The target is a bacterial reverse transcriptase-like protein.

Target sequence: MTQLLIHTDGASRGNPGQAAYSFLVRKAGSIIKEDAGKLGIMTNNQAEYTALVHALEFALNTHPDADVIIHSDSELMVKQVQGEYKVKSEELKPLCFEARELISKMKGSVRLVHVRREQNKDADQLCNDALDDLR

Starting minibinder sequence: MNLDDKLRFARQEIEEMAAEGLIDEGEYEELFAMLEEAERTRDFEAVAELWRKLMELYRRAQQ

Co-folded model of the target and the binder:
Amino acid sequence: MTQLLIHTDGASRGNPGQAAYSFLVRKAGSIIKEDAGKLGIMTNNQAEYTALVHALEFALNTHPDADVIIHSDSELMVKQVQGEYKVKSEELKPLCFEARELISKMKGSVRLVHVRREQNKDADQLCNDALDDLR
Amino acid sequence: MNLDDKLRFARQEIEEMAAEGLIDEGEYEELFAMLEEAERTRDFEAVAELWRKLMELYRRAQQ
């Protein structure tokens, strides 16, 4: 059974402001993918969701049968995607819908886990590097 | 999210789209039939196809 441990992060400078996404994928203890990029102007929550979508697209394209655990420091997003919170925002609903559709295509399980910012430092640094044009 | 979650969320989206007027009666009946088939068979491909159709109709509504 293949398992992917993924950390995602989305950040903006201003809310809304210049945004970036990042994700980092570990398989069997090794980093197999790091990705980050600028997103233009959006809210922090939109950036967080966009990072999730990018990570899910990678997982689906490369390991569609894997069990995936996605770590995010966005409690709102984690709970919205997994159904604990209702998504009423017009800006976030399409992103949540897209995330769930991508998850539906994974044969393995997908679970989102809320972690503290301190436990998401590597993804946070990738985002900051992208915003500072260091990536 | 397991199969049961995927089906539960699909049902929610169908009912919400209908309540918001984003799908007509025929589309609702088609989606609901797809949902019932996926629930009955518990087939991964049926669930994925249901979600594909849901996204297709949702994106149409966003245009």

All structures and effects on binding described here are computed predictions, and none has been measured.

The first variant carries A48I in the binder's third helix, where alanine only grazes the target's S104. The predicted effect is neutral, so the starting design remains the incumbent, the best design so far. Isoleucine reaches the target's K105, but that added contact brings no evident benefit.

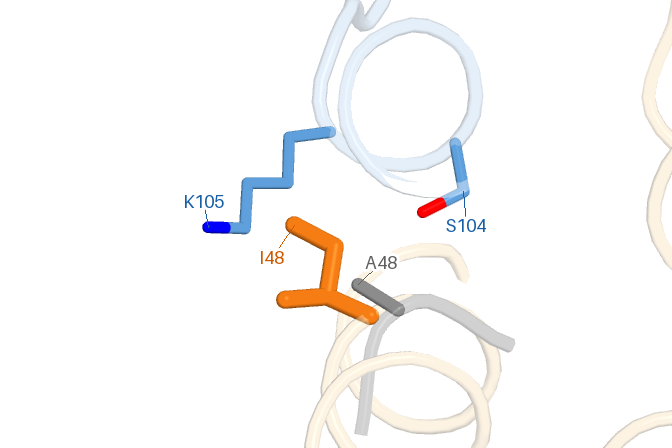
A48I beside target residues S104 and K105, with the old side chain in gray, the new one in orange and the target's residues in blue. The close-ups each come from a single predicted structure, whose polar contacts are dashed; a bond that most other predictions lack is treated as absent in the text.

Further along this helix, L54Y replaces a leucine that rests against the target's F97. The variant is predicted to bind much more weakly and is dropped. The model cannot place it reliably on the target, perhaps because a rigid, bulky ring does not fit the space that leucine fills.

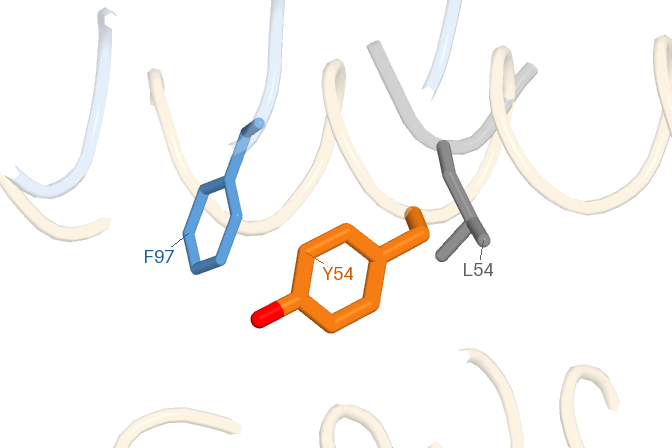
L54Y with the target's F97.

Y58H changes a third-helix tyrosine that lies against the target's P94 and F97. By the model, this variant is far less likely to bind, and Y58 stays. No dependable bound structure emerges. Histidine's smaller, more polar ring is probably a poor partner for proline and phenylalanine.

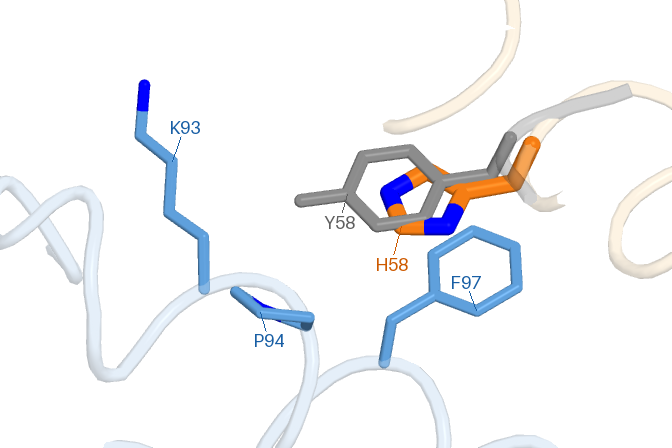
Y58H with target residues K93, P94 and F97.

M1L alters the binder's N-terminal loop, where methionine touches the target's I103 and forms a backbone-to-backbone hydrogen bond with its strand residue V110. This variant is predicted to bind more tightly and becomes the incumbent. Leucine keeps both interactions and also meets the target's Q82. Its branched, less flexible side chain may fill the site more snugly.

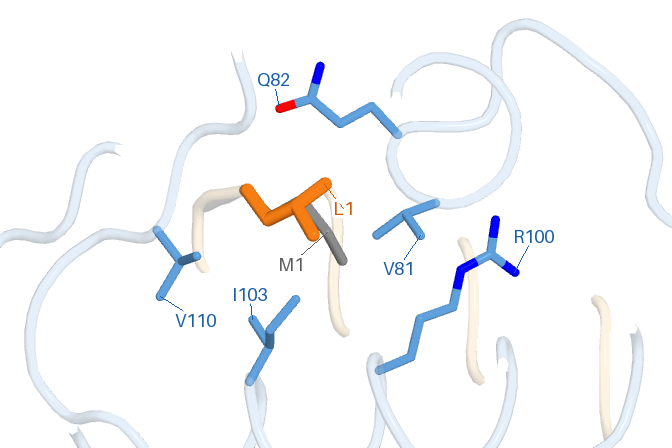
M1L among target residues V81, Q82, R100, I103 and V110.

The next variant combines L54Q, M55R and Y58F. All three original residues touch the target's F97, with M55 also reaching E98 and E101, and Y58 reaching P94. The predicted effect is strongly negative, and the incumbent stands. The binder's placement becomes uncertain. Polar and charged groups around F97 could disrupt a hydrophobic patch, although no single mutation can be blamed.

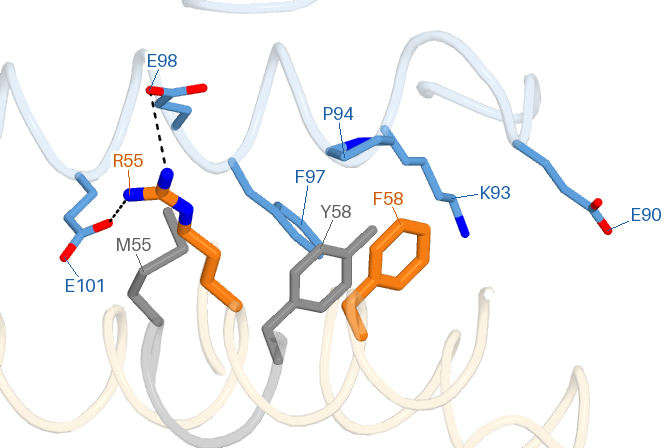
M55R and Y58F with target residues E90, K93, P94, F97, E98 and E101.

F44H changes a third-helix phenylalanine that lies across the target's K105 and the adjoining loop residues M106 and K107. The mutation is predicted to be damaging and is not kept. Histidine retains these neighbors and even adds a hydrogen bond to the K105 backbone. That bond presumably fails to repay the loss of nonpolar surface and the cost of removing water from a polar ring.

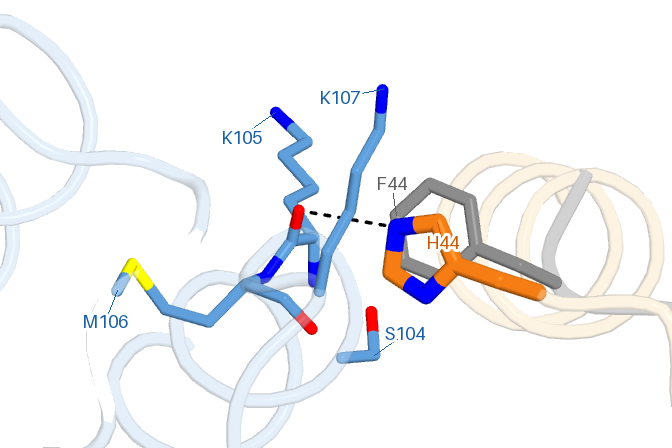
F44H with target residues S104, K105, M106 and K107.

L1M restores the methionine next to the target's Q82, I103 and V110, and comes with Q12R and E13R in the first helix. The binder's Q12 has no lasting target contact, whereas E13 forms salt bridges with the target's K93 and R100 and touches F97. The model rates this variant far less likely to bind, so it is set aside. It has no well-defined position on the target. Repulsion between R13 and the two basic target residues is a plausible cause, though it is not tested alone.

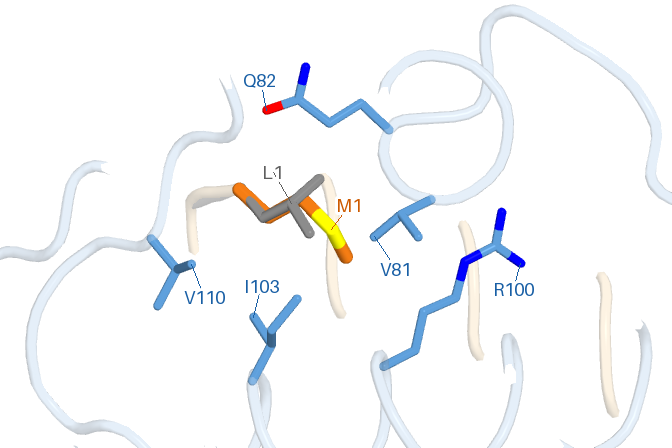
L1M among target residues V81, Q82, R100, I103 and V110.

Y58F, now by itself, removes the hydroxyl from the ring beside the target's P94 and F97. It is predicted to be tolerated, without a gain, and the incumbent is unchanged. Phenylalanine holds both contacts and adds the target's K93, while the binder's M17 loses touch with F97. The hydroxyl appears dispensable, which points to L54Q or M55R as the trouble in the earlier combination.

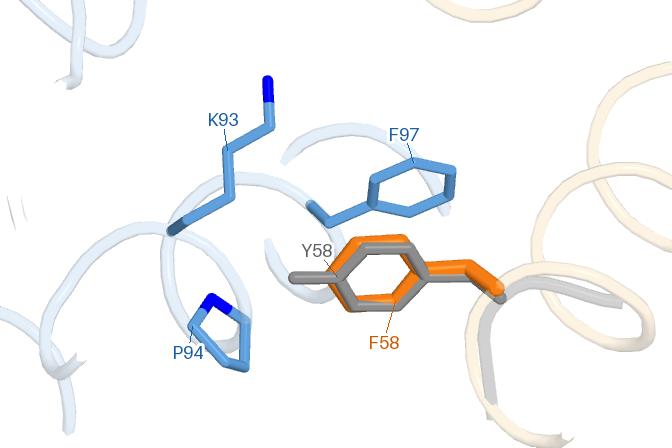
Y58F with target residues K93, P94 and F97.

Y58Q puts an amide in place of the same ring at the target's P94 and F97. Much weaker binding is predicted, and the tyrosine is retained. The model finds no convincing complex, probably because a flexible polar chain cannot supply a broad nonpolar face.

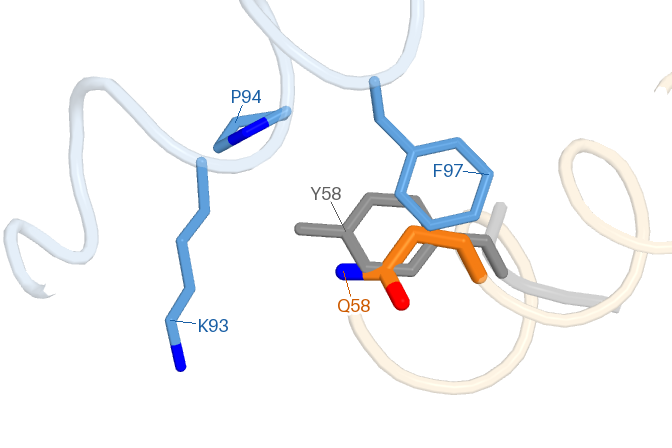
Y58Q with target residues K93, P94 and F97.

E13S shortens the binder's glutamate that pairs with the target's K93 and R100 and touches F97. The predicted effect is negative, so E13 stays. Serine still meets F97 but forms neither salt bridge, and K93 switches partners from the binder's E16 to E20. The rearrangement apparently cannot replace an acid that reaches both positive charges.

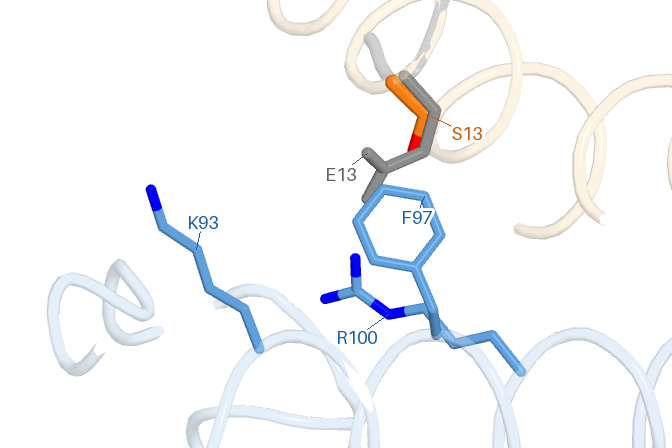
E13S with target residues K93, F97 and R100.

Another variant joins F9I, E13V and F44H. In the first helix, F9 sits against the target's Q82, G83 and R100, and E13 bridges K93 and R100; in the third, F44 covers K105 through K107. It is predicted to bind more weakly and is discarded. I9 keeps its neighbors, V13 retains only F97, and H44 just brushes K107. K93 again trades E16 for E20, and the binder's M17 and W51 lose F97 and E101, respectively. The changes at 13 and 44 could explain the result, leaving isoleucine's own effect unknown.

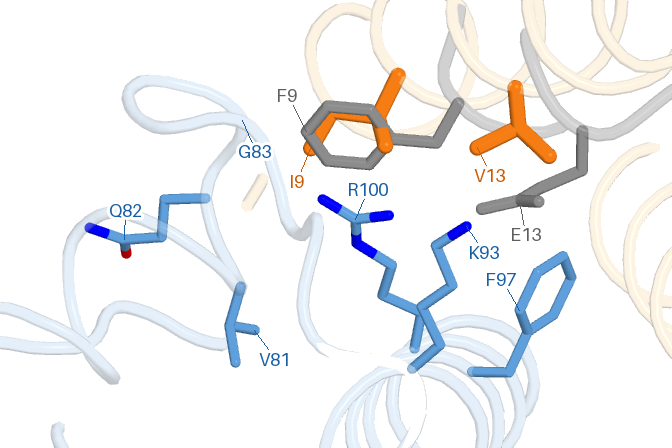
F9I and E13V with target residues V81, Q82, G83, K93, F97 and R100.

Y58D brings a short acid to the tyrosine's site against the target's P94 and F97. This is predicted to be severely damaging, and the incumbent holds. No trustworthy binding arrangement is found. Aspartate likely leaves the patch uncovered while placing a charge against nonpolar groups.

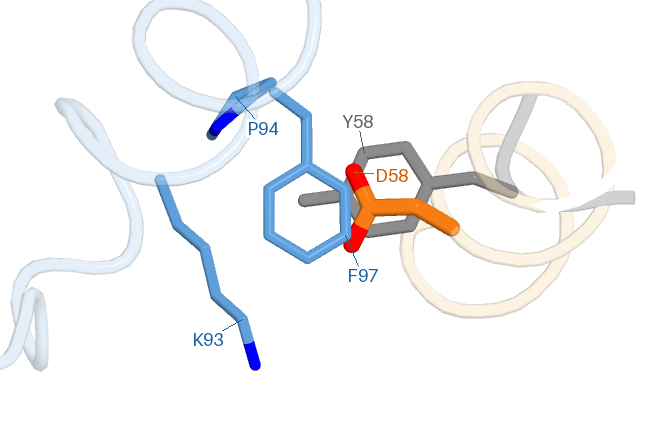
Y58D with target residues K93, P94 and F97.

A48V returns to the binder's alanine that skims the target's S104. The mutation is predicted to be advantageous, and this variant, carrying M1L and A48V, is the new incumbent. Valine reaches the target's K105, as isoleucine did. Its smaller size may suit the gap better, but the contacts do not explain the difference, and isoleucine was tried before M1L was present.

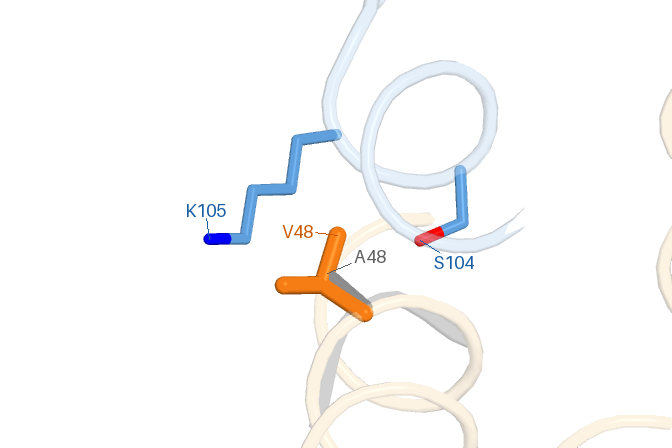
A48V beside target residues S104 and K105.

K6M, E13K and Y58F come together next. In the incumbent, K6 of the first helix leans on the target's I103 and S104 and hydrogen-bonds to the backbone of I103 and M106. E13 pairs with the target's K93 and R100, and Y58 touches K93, P94 and F97. Binding is far less likely, by the model, and the set is rejected. The bound orientation is unresolved. Since Y58F alone was tolerated, suspicion falls on the charge reversal at 13 and on methionine's inability to make lysine's hydrogen bonds.

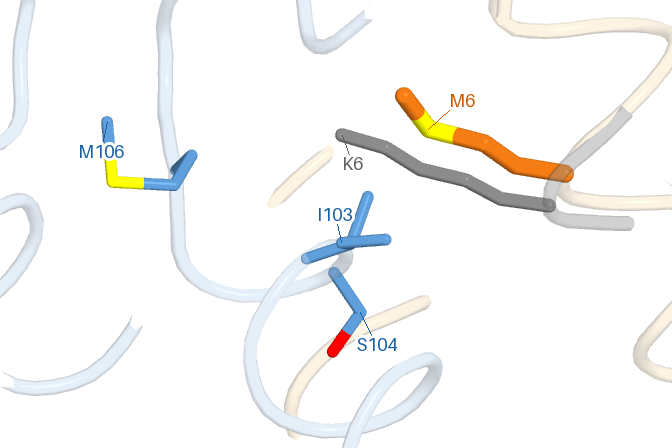
K6M with target residues I103, S104 and M106, the variant laid onto the earlier design's pose.

F9W, E16K and F44I alter the binder's ring at the target's Q82, G83 and R100, its first-helix acid paired with K93, and its ring over K105 through K107. The predicted effect is large and negative, so none is carried forward. W9 exchanges G83 for I103, K16 makes no persistent contact, and I44 keeps only K107. The binder also loses the K6 side-chain contact with I103, the E13 bridge to K93 and the L54 contact with F97. A new salt bridge from its E45 to K107 and a hydrogen bond from its W51 to S104 seem insufficient to offset such widespread disturbance.

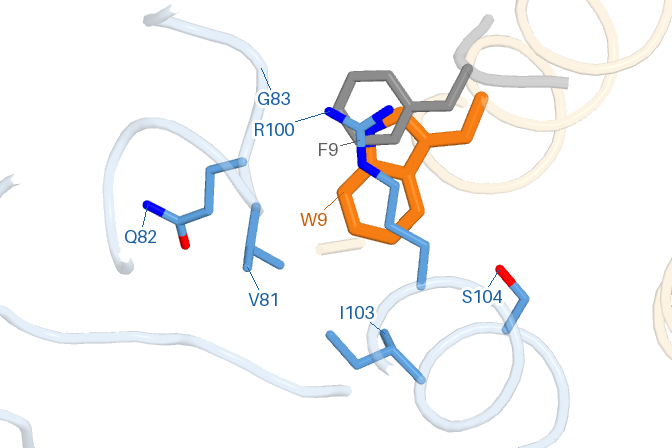
F9W among target residues V81, Q82, G83, R100, I103 and S104.

Y58I substitutes a branched aliphatic chain for the ring on the target's K93, P94 and F97. The variant is predicted to bind far more weakly, leaving the incumbent in place. Isoleucine reaches only F97. Although the binder's R59 now pairs with E101 and its Q62 meets P94, E13 loses both salt bridges and W51 loses F97. Hydrophobicity alone seems inadequate here, and a flat ring may help hold the whole interface in position.

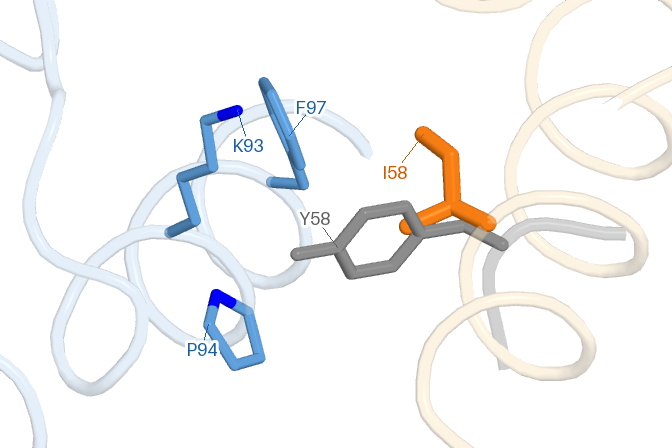
Y58I with target residues K93, P94 and F97.

F9Y adds a hydroxyl to the binder's ring against the target's Q82, G83 and R100. It is predicted to be highly damaging, and F9 is kept. Tyrosine preserves these contacts and gains a hydrogen bond to the Q82 backbone, so the contacts do not account for the drop. The hydroxyl may be crowded or costly to bury.

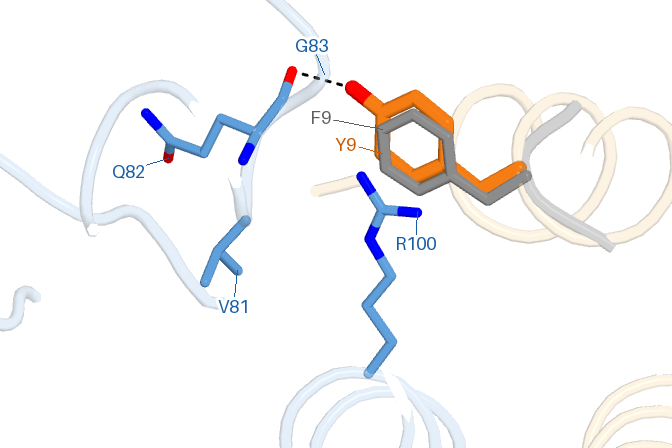
F9Y with target residues V81, Q82, G83 and R100.

M17Y, R52H and M55N form the next variant. The incumbent's M17, in the first helix, has no consistent target contact; R52 grazes the target's E101, and M55 touches F97, E98 and E101. The model predicts much weaker binding, and the incumbent remains. Y17 reaches F97, H52 still only grazes E101, and N55 hydrogen-bonds to E101 but gives up F97 and E98. The binder's E16 gains a bridge to K86, while E13 loses K93 and W51 loses F97 and E101. Thinner nonpolar cover from the third helix may be responsible, but the mutations cannot be separated.

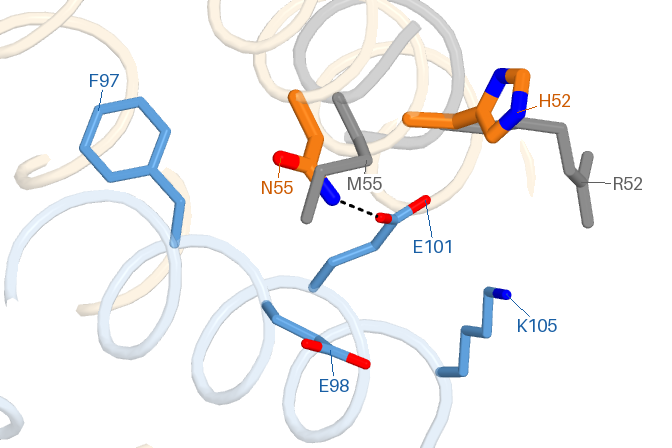
M55N and R52H with target residues F97, E98, E101 and K105.

L54M, M55L and Y58F change three binder residues around the target's F97, with M55 also touching E98 and E101, and Y58 also touching K93 and P94. The predicted effect is positive, and this variant becomes the incumbent. All three new side chains meet F97; L55 keeps E101 but not E98, and F58 keeps K93 and P94. The binder's K6 loses its hydrogen bond to the M106 backbone. The cluster stays nonpolar and may fit more closely, though the gain cannot be assigned to one mutation.

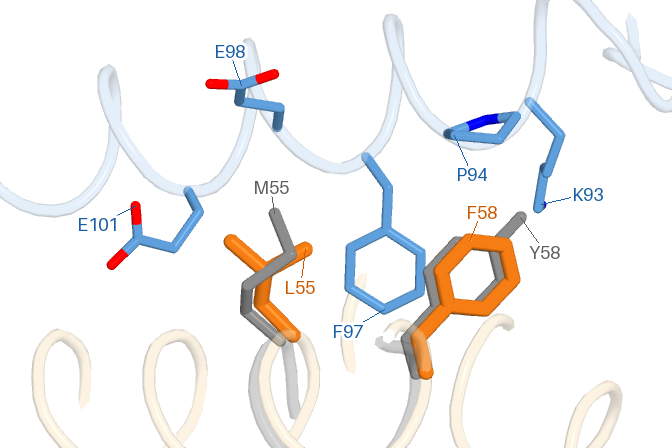
Y58F and M55L with target residues K93, P94, F97, E98 and E101.

This variant is the best overall, carrying M1L, A48V, L54M, M55L and Y58F. It is predicted to bind much more tightly than the starting design, with a confidently modelled interface.

Final sequence: LNLDDKLRFARQEIEEMAAEGLIDEGEYEELFAMLEEAERTRDFEAVVELWRKMLELFRRAQQ

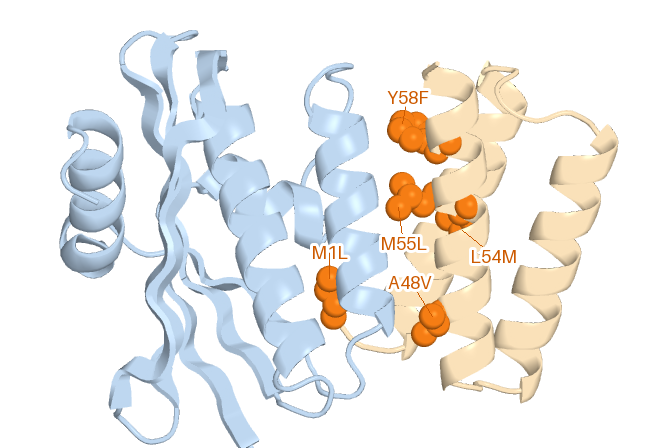
The final complex, with the target in pale blue, the binder in pale orange and side chains that differ from the start as orange spheres.

The predictions favor a binder that surrounds the target's F97 with nonpolar side chains, here M17, W51, M54, L55 and F58. Binder position 58 needs phenylalanine or tyrosine, since histidine, glutamine, aspartate and isoleucine all fare badly. Methionine at 54 with leucine at 55 suits the patch, whereas tyrosine at 54 and combinations with polar residues at these positions are disfavored. W51 was never varied, so its importance is inferred from its contacts.

Beside this patch, the target's K93 and R100 favor an acid at binder position 13, supported by E16, and every variant with a positive charge at either position is predicted to bind far more weakly. Elsewhere the model prefers leucine at 1 against the target's Q82 and I103, valine at 48 against K105, and phenylalanine at both 9 and 44, with K6 retained beside I103 and S104. It argues against making those two rings more polar, even when doing so adds a hydrogen bond.